The binder covers a largely helical surface of a head-tail connector protein from Acidaminococcus. Hydrophobic side chains and the target's N-terminus form the middle of this surface, with arginines on one side and acidic residues on the other.

Target sequence: MVTLDEVKEYLNIVGGDDDRILNREIVAGYSYLEDAVDDFQEIYDSNESFKTKADAWVLDFWIPDAYDNREGGWAEGSAGMDPRARAMITQLQLYRKE

The starting binder is a nanobody: AVQLQASGGGFVQPGGSLRLSCAASGFKFFISGMGWFRQAPGKEREFVSAISFNGDSTYYADSVKGRFTISRDNSKNTVYLQMNSLRAEDTATYYCAREADSYDFGDRRPSAYDVWGQGTQVTVSS

Folding the sequences together gives this model.
């Protein structure tokens, strides 16, 4: 799973003042994927390609967007999601549990 | 039904080791923070340790730092507490619990936890 240290390195953040907020956004990203993708946990635990895509979606798309809009918040189904991020969710939705 | 089942307690001599397990079912363990608390007879339930949903952050009471290690295995829906260098003062019933706010990890207050397991007894005596 995406770690707090990976997020801080990616966003070039120093210190611990935002740790709670960043953890909240990591949890929100995986919760979004679990709600959007059937059998998310089972596939994530057993399929390395799926895990890699899911982690990349959280780190590269979800976290940067959530961080830039952290004061405004997000509504589910917002028209503001990057089309590439949406397309990756569609790819994740094609996976099946073994 | 939401359940937590703690196990692994027992009798051990001072300086010994035990490993507690807490099996979870009926909720999204994958995104939940978890904690261990303990309660000795005649005392209030006290914080022992907590772990974030992905295991990246761990928290310890000062009295157990360096002796206890919390860990989790999300594929088994299980939280662990490895207890080393046990002392008589560690004698208590140990409880695992789920943090109510999955965004606010490492809260030391029992009121911040909304699901509690049955306790497992740890007795440290010569």
């Amino acid at each position: 799973m995406v770690t707090l240290d990976e997020v801080k390195e990616y966003l070039n953040i120093v210190g611990g003042d935002d740790d709670r907020i960043l953890n909240r956004e990591i949890v929100a990203g995986y919760s979004y994927l679990e709600d959007a993708v059937d059998d998310f946990q089972e596939i994530y635990d057993s399929n390395e390609s799926f895990k890699t895509k899911a982690d990349a979606w959280v780190l590269d798309f979800w976290i940067p967007d959530a961080y830039d809009n952290r004061e405004g918040g997000w509504a589910e189904g917002s028209a503001g999601m990057d089309p590439r991020a949406r397309a990756m969710i569609t790819q994740l939705q094609l996976y099946r549990k073994e | 039904a939401v359940q937590l089942q703690a196990s692994g307690g027992g009798f051990v001599q001072p300086g010994g080791s035990l490993r507690l397990s807490c099996a979870a079912s009926g909720f999204k363990f994958f995104i939940s923070g978890m904690g261990w608390f303990r309660q000795a007879p005649g005392k209030e339930r006290e914080f022992v340790s907590a772990i974030s949903f992905n295991g990246d952050s761990t928290y310890y009471a000062d009295s157990v730092k360096g002796r206890f290690t919390i860990s989790r295995d999300n594929s088994k829906n299980t939280v662990y507490l490895q207890m080393n260098s046990l002392r008589a003062e560690d004698t208590a019933t140990y409880y695992c619990a789920r943090e109510a706010d999955s965004y606010d990890f490492g809260d030391r207050r029992p009121s911040a936890y909304d699901v509690w397991g049955q306790g497992t007894q740890v007795t440290v005596s010569s």

All structures and outcomes here are computed predictions, plausible but untested by experiment. Numbering is sequential along each chain and follows no antibody scheme.

At the start, the binder's CDR1 loop sets K28 against target E34 and D35, and F30 against target M1, F40 and Q41. In CDR2, F53 lies on target M1, I26 and V27, while binder N54 and D56 hydrogen-bond to the target's N-terminal backbone. In CDR3, Y103, D104 and F105 cover target R20, N23, R24 and V27. Each design makes substitutions in the best design so far and is compared with it.

## Design 1: I31F/F53Y

I31F/F53Y is predicted to destabilize the complex. Binder I31 only grazes target V27, Y30 and S31, whereas binder F53 sits on a hydrophobic patch. The variant cannot be placed reliably, so its contacts are unknown. The tyrosine hydroxyl may be costly to bury, or a ring at position 31 may crowd the target helix.

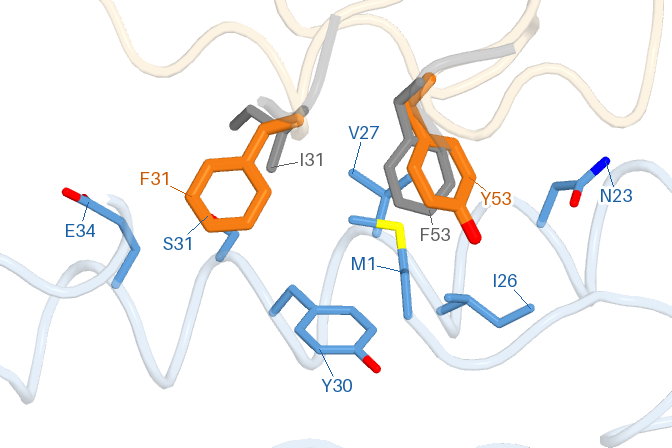
Binder I31F/F53Y near target M1, I26, V27 and S31, with old side chains in gray, new ones in orange and target residues in blue. These views use one predicted model apiece and draw its polar contacts as dashes; the discussion ignores those that don't recur across predictions.

## Design 2: F30M/F53W

F30M/F53W underperforms the starting design in silico. Both original phenylalanines touch target M1, and the model gives no dependable position for their replacements. Both substitutions remain hydrophobic, which suggests a problem of shape, though either could be responsible.

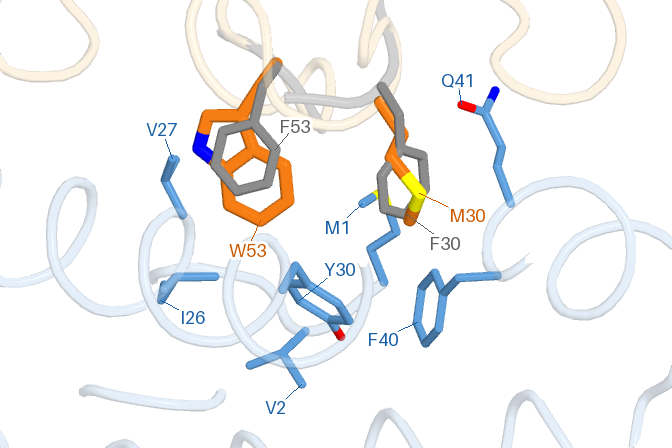
Binder F30M/F53W near target M1, I26, V27, F40 and Q41.

## Design 3: S57D/Y103R

With S57D/Y103R, the nanobody is expected to be a weaker binder. Binder S57 has only a glancing contact with target N23, while binder Y103 rests on target R24 and V27. The new arrangement is uncertain, but arginine would plausibly suffer from bringing a positive charge beside target R24.

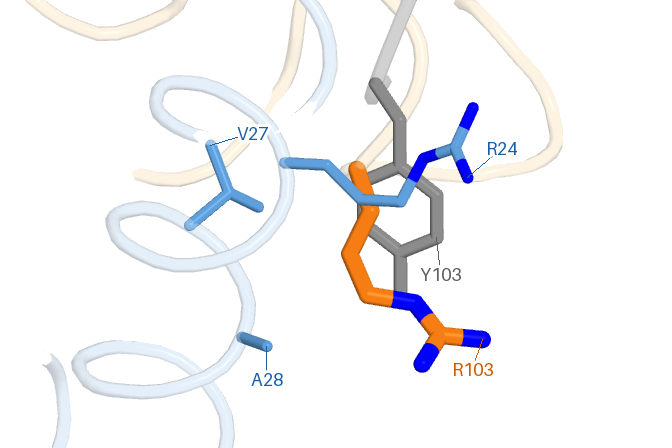
Binder Y103R beside target R24, V27 and A28.

## Design 4: K28S/F105L

K28S/F105L is predicted to stabilize the complex, and both substitutions are carried forward. Binder K28 lies against target E34 and forms a salt bridge with target D35; serine trades these for a hydrogen bond to E34. Binder L105 keeps the phenylalanine's contact with target N23 but no longer reaches V27.

Elsewhere, binder F53 gains target N23, binder Y103 gains target R20, and framework N77 hydrogen-bonds to target Q41. Binder D56 is no longer near the like charge of target D5, while binder D104 loses its packing against target R20. The benefit may come from this broader resettling, and cannot be assigned to either substitution.

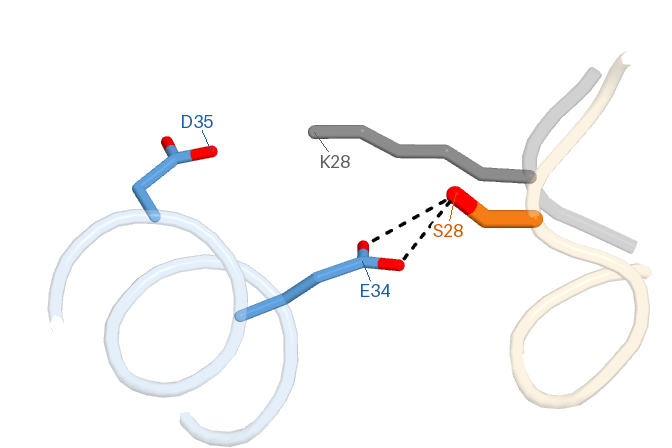
Binder K28S beside target E34 and D35.

## Design 5: I31E/L105D

I31E/L105D is expected to reduce affinity sharply relative to design 4. Binder I31 brushes target V27, Y30, S31 and E34, and binder L105 rests on target N23. Neither new side chain is located with confidence. Carboxylates are costly to remove from water, and one at position 31 could also be repelled by target E34.

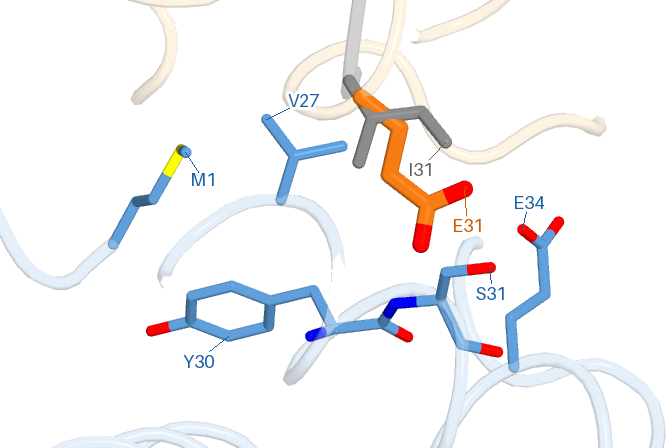
Binder I31E near target V27, Y30, S31 and E34.

## Design 6: N54Y/Y103D

N54Y/Y103D underperforms by a wide margin in silico. In design 4, binder N54 touches target M1 and hydrogen-bonds to the backbone of target V2, while binder Y103 lies across target R20, N23 and R24. No reliable binding mode emerges for the variant. Aspartate complements the arginines in charge, but it probably cannot replace a ring's broad contact, and tyrosine at 54 may forfeit the backbone bond.

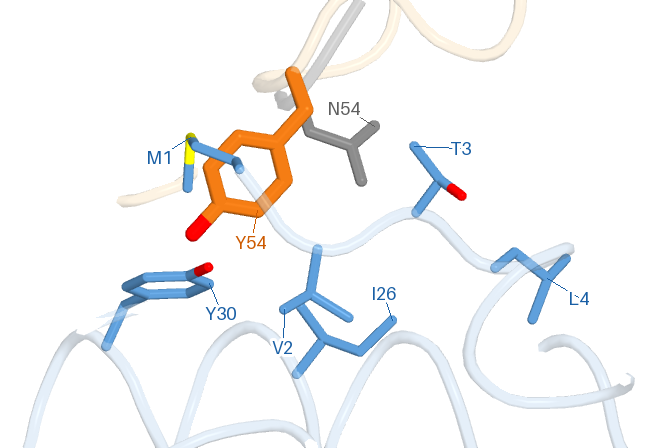
Binder N54Y, overlaid on the earlier design's pose, near target M1, V2 and T3.

## Design 7: F53T/N54W

F53T/N54W is predicted to destabilize the complex greatly. Binder F53 spans target M1, N23, I26 and V27, with binder N54 alongside at the target's N-terminus. The variant's contacts are unresolved. Threonine is probably too short to cover the patch, and tryptophan may fit poorly against the target backbone.

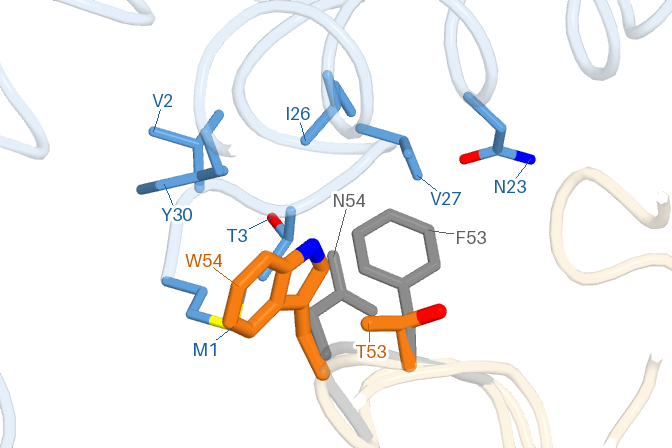
Binder F53T/N54W, overlaid on the earlier design's pose, near target M1, V2, I26 and V27.

## Design 8: N54R/Y103W

N54R/Y103W is expected to enhance affinity, making this the best design so far. Binder R54 keeps contact with target M1 and gives up the backbone bond to V2, but it now lies against target T3 and hydrogen-bonds to target N23. Binder W103 covers target R20, N23 and R24, as tyrosine does, and extends to V27. Its larger ring plausibly suits both the long arginine side chains and the nonpolar valine.

Binder I31 also settles against target S31, while binder D56 releases target T3 and L4, and binder L105 eases away from target N23. The exchange is favorable overall, though each substitution's share is unknown.

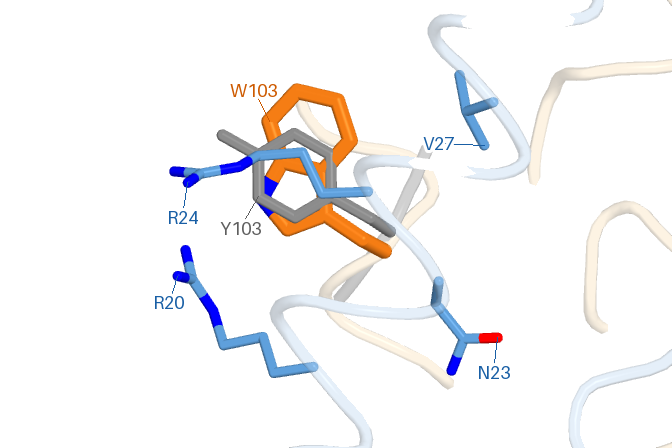
Binder Y103W beside target R20, N23, R24 and V27.

## Design 9: S28K/F30M

S28K/F30M outperforms design 8 in silico, and both substitutions are kept. In place of serine's hydrogen bond to target E34, the restored lysine lies along E34, forms a salt bridge with target D35 and hydrogen-bonds to target S31. Binder M30 retains the phenylalanine's contacts with target M1, F40 and Q41, loses target Y30, and adds target E34 and Y44.

Lysine complements the acidic edge, and flexible methionine may follow the surface better than a rigid ring. Notice that F30M also appears in the unsuccessful design 2, and that design 4 improves while removing K28. The outcome of a pair is not a verdict on each member.

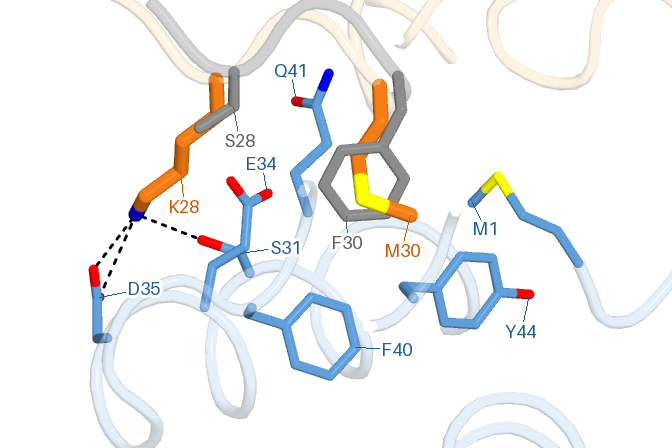
Binder S28K/F30M near target S31, E34, D35, F40 and Y44.

## Design 10: R54K/D101T

R54K/D101T is expected to give a much weaker binder than design 9. Binder R54 engages target M1, T3 and N23, whereas binder D101 has no persistent target contact. The model cannot settle on a placement for the variant. Lysine keeps the charge but lacks arginine's flat hydrogen-bonding group, which may matter here. Alternatively, D101 may help shape CDR3.

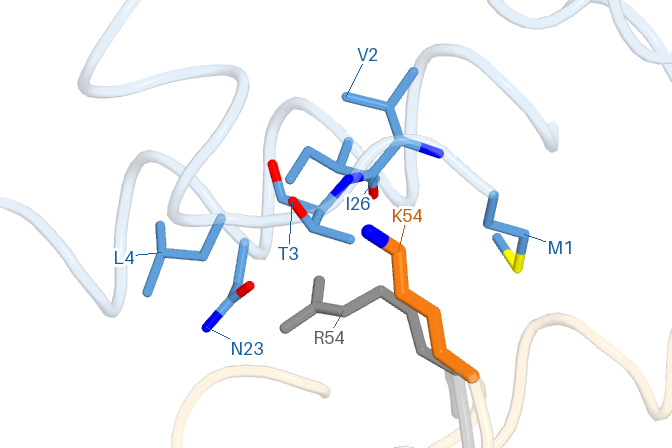
Binder R54K, overlaid on the earlier design's pose, near target M1, T3 and N23.

## Design 11: W103L/L105P

W103L/L105P is predicted to destabilize the complex severely. Leucine at 103 still touches target R20, N23 and R24 but misses V27, and proline at 105 loses a faint contact with target N23. Binder F53 also loses target N23, and binder R54 loses target T3. A new salt bridge from binder D101 to target R20 does not compensate. Reduced coverage, a loop constrained by proline, or both could explain the result.

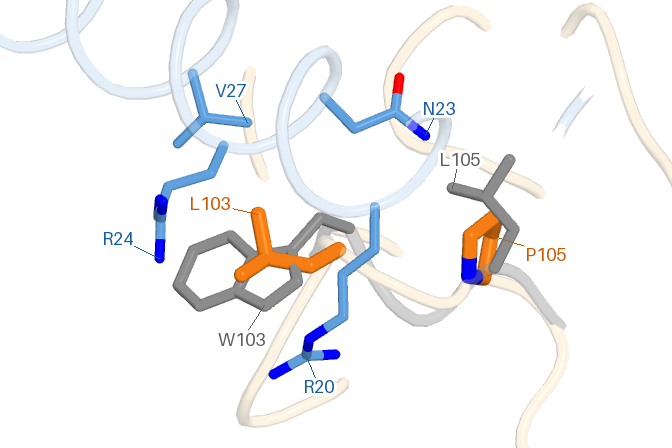
Binder W103L/L105P beside target R20, N23, R24 and V27.

## Design 12: K28Y/W103I

For K28Y/W103I, a large drop in affinity is expected. Tyrosine cannot reproduce the salt bridge from binder K28 to target D35, and isoleucine offers less surface than tryptophan to the target's arginines and V27. Both ends of the interface may therefore suffer, although the new contacts are too uncertain to show this.

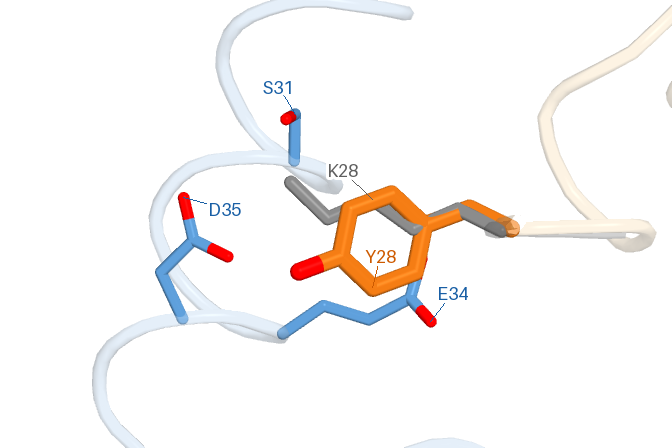
Binder K28Y, overlaid on the earlier design's pose, near target S31, E34 and D35.

## Design 13: W103Y/D104P

W103Y/D104P greatly underperforms design 9 in silico. It shrinks the ring lying on target R20, N23, R24 and V27 and removes the salt bridge from binder D104 to target R20, leaving no trustworthy pose. Tyrosine serves at 103 in earlier designs, so suspicion falls on the proline, which also restricts the backbone. Its effect is not isolated, however.

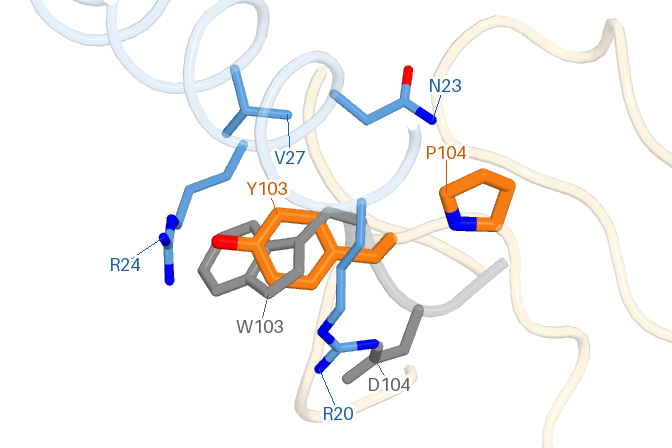
Binder W103Y/D104P beside target R20, N23, R24 and V27.

## Design 14: F53H/S102R

With F53H/S102R, the nanobody is expected to bind far more weakly. Binder F53 covers the hydrophobic center, and binder S102 just reaches target V27. Where their replacements sit is unclear. Histidine may be too polar for target M1, I26 and V27, while arginine could add unwelcome bulk and charge near target R24.

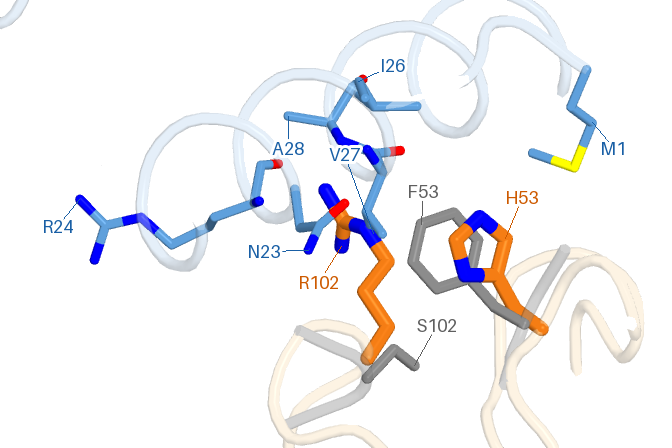
Binder F53H/S102R, overlaid on the earlier design's pose, near target M1, R24, I26 and V27.

## Design 15: I31E/F53P

I31E/F53P is predicted to be strongly destabilizing. In design 9, binder I31 rests on target V27 and S31, sharing the valine with binder F53. The variant has no well-defined docking position. Adding a charge and removing a ring probably strips this region of its nonpolar partners, and proline may also distort CDR2.

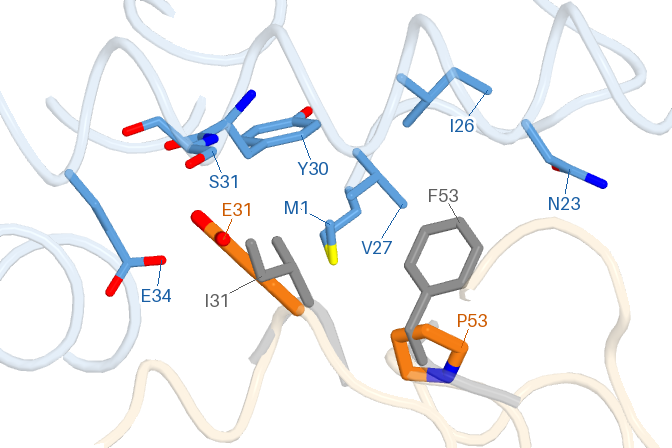
Binder I31E/F53P, overlaid on the earlier design's pose, near target M1, V27, S31 and E34.

## Design 16: K28P/W103S

K28P/W103S is expected to reduce affinity greatly. Proline still touches target E34 but loses lysine's bonds to target S31 and D35. Serine keeps contact with target N23 and R24 but leaves R20 and V27. As in design 11, binder D101 forms a salt bridge with target R20, apparently too little to offset the losses.

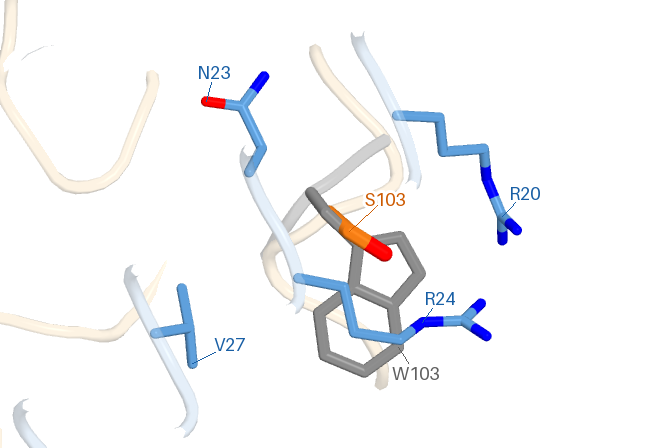
Binder W103S beside target R20, N23, R24 and V27.

## What this target wants

The best design overall is design 9, which differs from the start by F30M/N54R/Y103W/F105L. It far outperforms the starting nanobody in silico, and its interface is predicted with moderate confidence.

Final sequence: AVQLQASGGGFVQPGGSLRLSCAASGFKFMISGMGWFRQAPGKEREFVSAISFRGDSTYYADSVKGRFTISRDNSKNTVYLQMNSLRAEDTATYYCAREADSWDLGDRRPSAYDVWGQGTQVTVSS

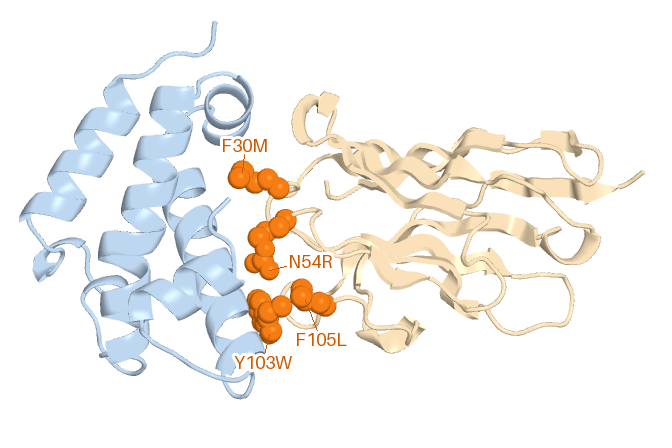
The whole final complex, with the target in pale blue, the binder in pale orange and side chains that differ from the start as orange spheres.

The predictions favor nonpolar coverage of the target's center: phenylalanine at binder position 53 on target M1, I26 and V27, isoleucine at binder 31 on target V27, and methionine at binder 30 reaching target F40 and Y44. At binder 103 they favor a broad aromatic ring, with tryptophan spanning target R20, N23, R24 and V27.

Around this core they favor complementary polar groups. Binder K28 pairs with target D35, although serine is also workable there, and binder D104 pairs with target R20. Binder R54 hydrogen-bonds to target N23, and framework N74 and N77 to target Q41.

The predictions argue against replacing binder F53, against nonaromatic residues at 103, against glutamate at 31, and against prolines in the contact loops. Even a conservative change such as R54K deserves caution. Because every substitution comes paired with another, these preferences for individual positions remain inferences.